User: The target is a bacterial GDP-mannose pyrophosphatase: MIRHPGAAAVVPMLDDPASPDPRVLLIHQFRHAANGFLWEVPAGTLGPEEAPDDCARRELAEEAGMEASRLTRLTTIYTTPGFTDERIHLYLAAGLTPVALAPEADEFITVHEKRWSEVGRMIRTGKIRDGKSLCALMHVNCFVRHA
The starting nanobody, numbered sequentially like the target: QVQLVESGGGLVQAGDSLRLSCAASGRTFSDHSMGWFRQALGKEREFVAVISWSSEITYYTDSVKGRFTISRDNAKNTVYLQMNSLKPEDTAVYYCARLPPDVIYIRGGSRAVDYWGQGTQVTVSS

A model of the two together, with the target as the first chain:
């Protein structure tokens, strides 16, 4: 079994999730494993002794340049339990405020503002193929927007 | 084709203020986030500020936060950078940038910028 420290991922909502067509932030970044760019929610590996909610806030700031006044836990998923014990803790972030980002980074990331309706089309047509992002986005759609 | 034309640069003293303007051509200005980058002599072009297409979201690099303010006027197809409390470290060529549709921020470089302006020199003497 491959051991993994775990990760957190966060759906950054600019509007009330229950509104008719809320805006969400997605990142577009190159992934060597996919040999191409993927659409993802902000996410990253837990640091030593880092709580999942602290990781979610840190990754939101680092990858999407946002601080959240509200952070709600959605669920926790196993990624591939046949090979690894990796778990990803999924969150919803609201009350977003821009923060300054470190300008120097090893990875190239663009941050995009998407209407929820466009995200739905991206999922249907296979543009979003990242597992944790699909889980988080669909969880919001099914249980937060339509609760 | 989009053209971006910067103005307002110049030579000033430390502590002074300047306001840069960037006039954009084209019909789709309001659909794009706009930004400012700068390049000091011998350095790579670095991010300074961006304002989203909706004008609701602004980002700033750490070294200018609290001193610089980005704004836009969609009726005039113009983006502005108000630079207060200027320091010699702010000396650079300042470039206006248009981002691709729906992009509100670029991390890790300038490679995703759609169109660049010609640049305007800002020199801050001590």

Expert: All structures and binding effects here are a model's predictions, presumably reasonable guesses but not measurements.

User: The binder's Tyr59, in CDR2, rests on target Ala64, Gly65 and Pro98 and hydrogen-bonds to the Ala64 backbone. What does Tyr59Phe do?

Expert: The prediction is essentially unchanged, so the starting design remains the current lead. Phe59 loses the hydrogen bond but lies against target Gly65, Met66, Pro98 and Leu101, suggesting that the ring matters more than the hydroxyl.

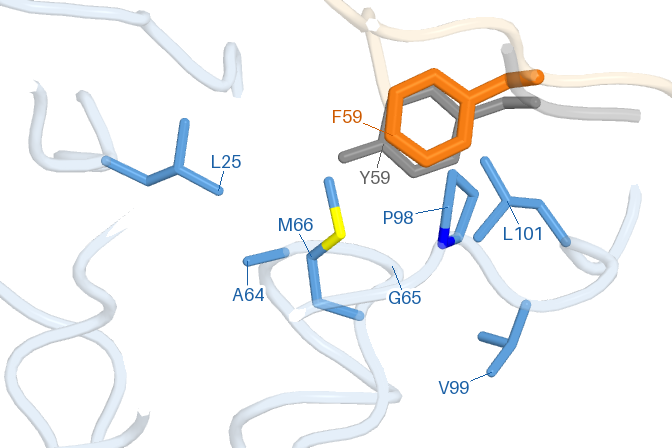
Tyr59Phe near target Gly65, Met66 and Pro98, with the old side chain gray, the new one orange and target residues blue. Here and below, any dashes link polar atoms that lie close in one sampled model; the text counts only contacts that most of the models share.

User: In CDR3, the binder's Arg111 leans on target Phe108. How does Arg111Lys fare?

Expert: It comes out level with the current lead and is not kept. Lysine makes no lasting contact with the target, so touching Phe108 from here seems to add little.

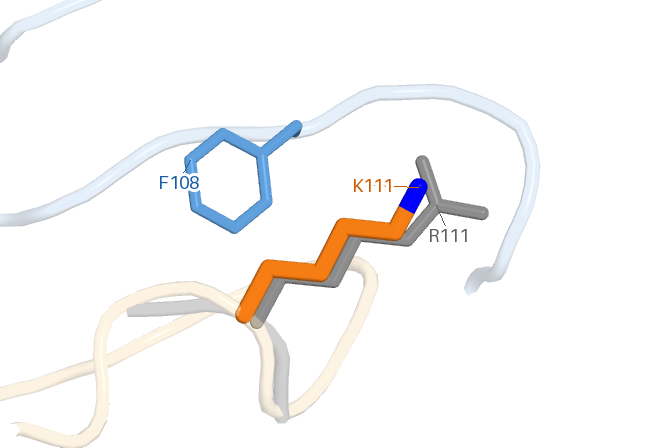
Arg111Lys beside target Phe108.

User: CDR3 residues Ile104 and Tyr105 both pack against target Val111 and form backbone hydrogen bonds with it. Ile104 also touches target Leu25, and Tyr105 target Leu101. What about Ile104Thr with Tyr105His?

Expert: This mutant falls far behind in the prediction, with no reliable placement on the target. Both swaps bring polar groups to a greasy surface, a plausible cost, though their effects cannot be separated.

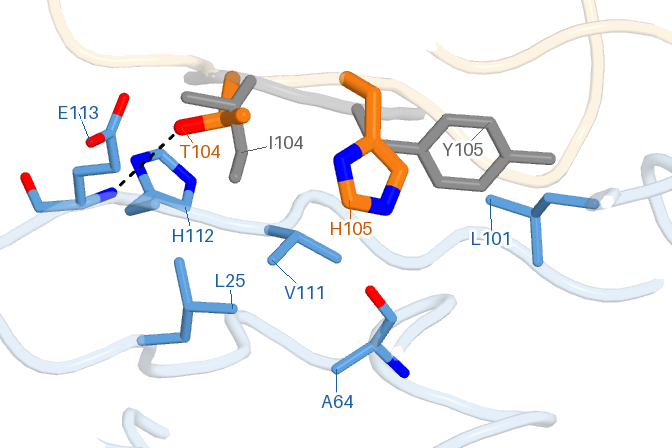
Ile104Thr and Tyr105His near target Leu25, Leu101 and Val111.

User: The binder's Arg107 hydrogen-bonds to the backbones of target Glu62 and Ile109. Suppose Arg107His is combined with Tyr59Asp, at the ring over target Gly65 and Pro98?

Expert: The pair comes out far behind, and the model cannot settle on a complex. Aspartate puts charge on a largely nonpolar patch, while histidine lacks arginine's reach. Either could be responsible.

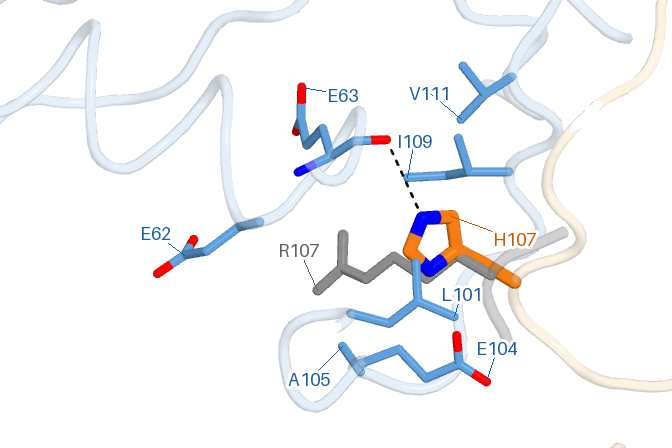
Arg107His near target Glu62, Glu63 and Ile109.

User: Glu56 in CDR2 forms a salt bridge with target Arg23. What happens with Glu56Tyr?

Expert: It comes out behind in the prediction, and its binding position is uncertain. Neutral tyrosine cannot form that salt bridge, which probably helps anchor CDR2.

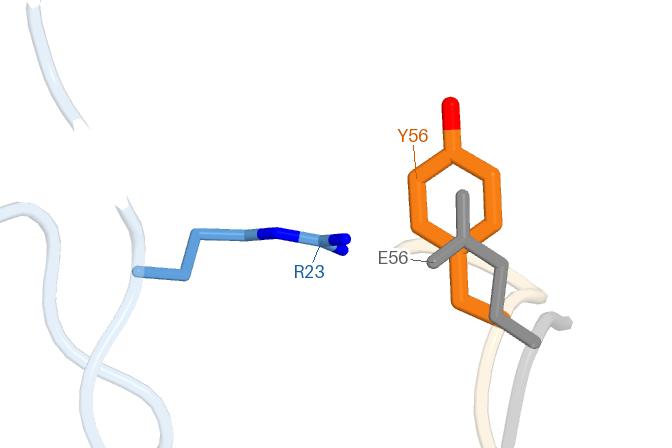
Glu56Tyr beside target Arg23.

User: And Ile104Arg, where the binder's isoleucine sits against target Leu25 and Val111?

Expert: The prediction puts it far behind, without a trustworthy arrangement of the two proteins. This hydrophobic spot likely suits a charged side chain poorly, consistent with the mutant that put polar threonine here.

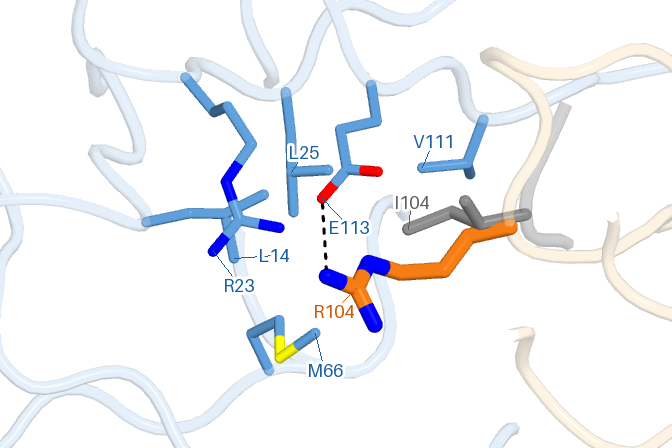
Ile104Arg near target Leu25, Met66 and Val111.

User: In CDR2, Ser52 only grazes target Glu113, and Thr58 only grazes target Pro98. What do Ser52Asp and Thr58Lys do together?

Expert: They come out ahead in the prediction, and this mutant becomes the current lead. The contacts do not explain why: Asp52 sits near the like charge of Glu113, and Lys58 still hardly reaches Pro98.

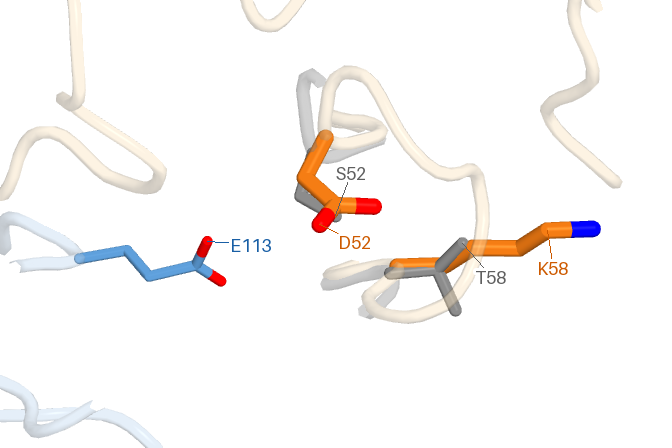
Ser52Asp and Thr58Lys, with target Glu113.

User: The binder's Ser54 brushes target Arg23, and its Ile57 nestles against target Leu14 and Met66. How about Ser54Thr with Ile57Tyr?

Expert: That mutant lands far behind the current lead, with no dependable predicted fit. Tyrosine may be too bulky for isoleucine's place, although the threonine could contribute too.

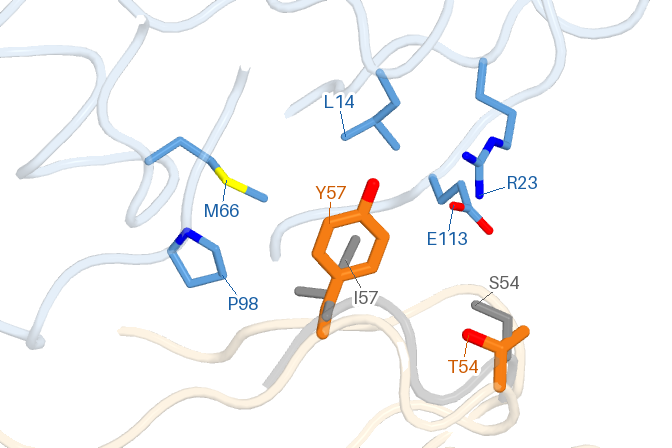
Ser54Thr and Ile57Tyr near target Leu14, Arg23 and Met66.

User: In the current lead, Tyr59 bonds to the target's Ala64 backbone and covers its Gly65, Pro98 and Leu101. What does Tyr59Arg give?

Expert: It comes out far behind, and the model is unsure where the nanobody sits. Since phenylalanine is tolerated and the aspartate-bearing mutant also trails, this patch appears to prefer an uncharged ring.

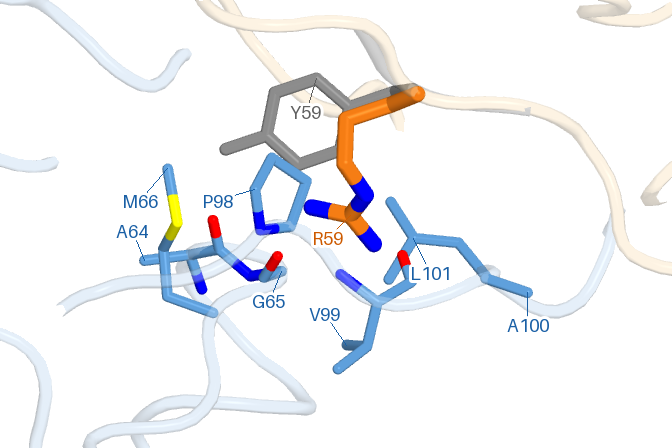
Tyr59Arg laid onto the current lead's pose, near target Gly65, Pro98 and Leu101.

User: The binder's Asp52 lies near target Glu113, and Tyr59 has those same contacts. What if Asp52Asn is paired with Tyr59Phe?

Expert: The pair moves ahead in the prediction and becomes the current lead. Binder residues Asn52 and Trp53 now hydrogen-bond to Glu113, while Phe59 gives up its Ala64 bond and adds target Met66. Relief of charge repulsion is a plausible reason, as Tyr59Phe alone makes little difference in the starting design, but Asp52Asn is not tested separately.

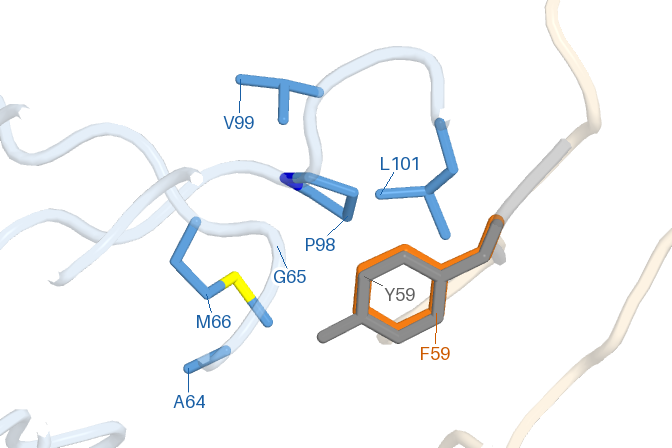
Tyr59Phe near target Gly65, Met66, Pro98 and Leu101.

User: The binder's Tyr105 touches target Leu101 and Val111 and pairs with the Val111 backbone. How does Tyr105Leu do?

Expert: It comes out far ahead in the prediction and takes over as the current lead. Leu105 keeps those contacts, framework residues Phe47 and Asp62 now pack against Leu101, and the binder's Arg107 gains a bond to the target's Ala102 backbone. The hydrogen bonds from Asn52 and Trp53 to target Glu113 disappear. The smaller side chain may let the target's Leu101 loop settle closer to the framework.

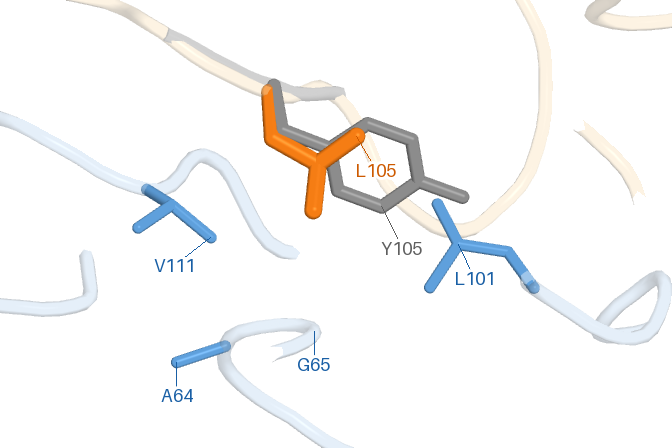
Tyr105Leu near target Leu101 and Val111.

User: Leu105 now sits against target Leu101 and Val111, while the binder's Arg111 has no stable partner. What about Leu105Ile with Arg111His?

Expert: This mutant drops far behind in the prediction. Ile105 adds target Ala64 and His111 meets target Phe108, but the binder's Thr61 loses its hydrogen bond to Leu101 and its Asp62 stops packing there. Isoleucine's branch near the backbone may disturb the fit, though histidine's share is unknown.

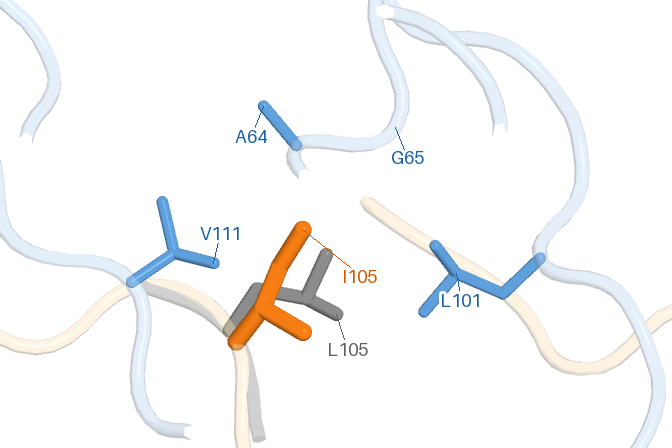
Leu105Ile near target Ala64, Leu101 and Val111.

User: Ile106 in CDR3 only skims target Ile109 and Thr110. What comes of Ile106Tyr?

Expert: The prediction places it far behind. Tyr106 packs against Thr110, but the neighboring Arg107 no longer packs against Ile109. The large ring may shift this stretch of CDR3, although the contacts hardly account for so big a drop.

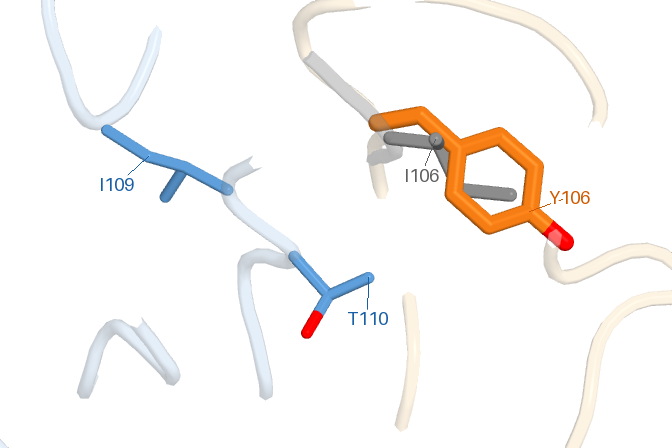
Ile106Tyr beside target Ile109 and Thr110.

User: The binder's Ala112 makes only glancing contact with target Thr110. And Ala112Gln?

Expert: It roughly ties in the prediction, so the current lead stands. Glutamine rests against Thr110, but this peripheral contact apparently adds little.

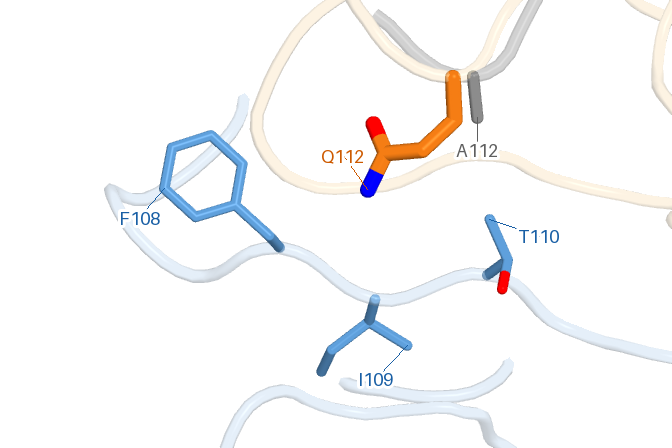
Ala112Gln near target Phe108, Ile109 and Thr110.

User: The binder's Arg111 holds no regular contact with the target. What does Arg111Gly do?

Expert: It comes out about even and is not carried forward. Glycine makes no lasting contact either, so this side chain seems dispensable, as the lysine mutant also suggests.

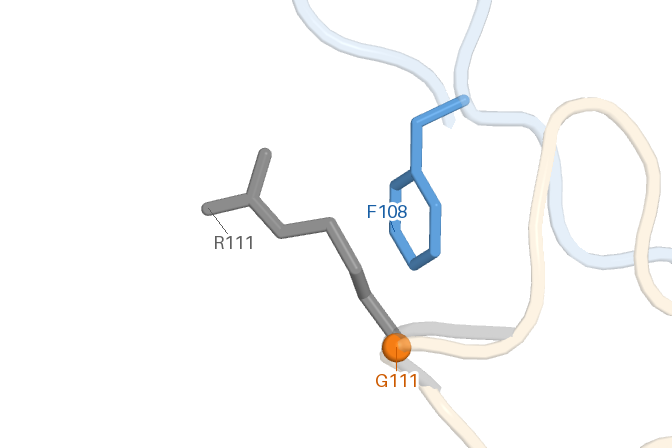
Arg111Gly near target Phe108.

User: The binder's Leu105 touches target Leu101 and Val111. Its Arg107 bonds to the backbones of target Glu62, Ala102 and Ile109 and forms a salt bridge with target Glu104. What about Leu105Trp with Arg107Trp?

Expert: The double swap comes out far behind in the prediction. Trp105 keeps leucine's partners, and Trp107 lies against target Glu62, Glu63, Leu101 and Ile109, bonding to the Glu63 backbone. However, the salt bridge is gone, as are the contacts of binder Thr61 and Asp62 with Leu101. Added bulk, lost charge or both may be responsible.

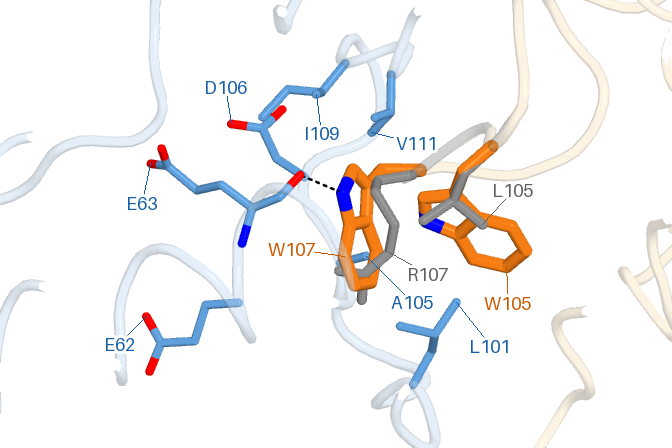
Leu105Trp and Arg107Trp near target Glu62, Leu101, Ile109 and Val111.

User: Which design is best overall?

Expert: The one carrying Ser52Asn, Thr58Lys, Tyr59Phe and Tyr105Leu. It comes out far ahead of the start in the prediction, with a confidently modelled interface.

Its sequence is: QVQLVESGGGLVQAGDSLRLSCAASGRTFSDHSMGWFRQALGKEREFVAVINWSSEIKFYTDSVKGRFTISRDNAKNTVYLQMNSLKPEDTAVYYCARLPPDVILIRGGSRAVDYWGQGTQVTVSS

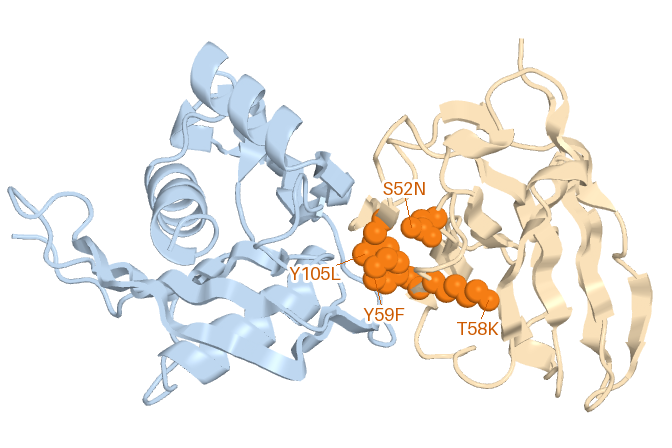
The final complex, with the target pale blue, the binder pale orange and side chains that differ from the start as orange spheres.

User: What does this target want from a binder?

Expert: The predictions favor a CDR3 that pairs its backbone with the target strand from Ile109 to Glu113. Along it, they favor hydrophobic Ile104 against target Leu25 and Val111, and a compact leucine at 105 against target Leu101 and Val111, with the framework closing around Leu101. On either side, binder Asp102 forms a salt bridge with target Lys114, though no swap tests it, and binder Arg107 forms one with target Glu104, though it is only swapped in pairs.

In CDR2, they favor an acid at 56 for target Arg23, probably a modest hydrophobic residue at 57 for target Leu14 and Met66, and an uncharged aromatic ring at 59. Neutral asparagine at 52 and lysine at 58 arrive in paired swaps, so their individual value is uncertain. Binder positions 111 and 112 look more forgiving.

The predictions disfavor charge at 59 or 104, losing the acid at 56, and a bulky ring at 106. Paired swaps also cast doubt on large rings at 57, 105 and 107, and on isoleucine at 105. Added contacts bring no predicted benefit when the fit around the target's strand and Leu101 loop is disturbed.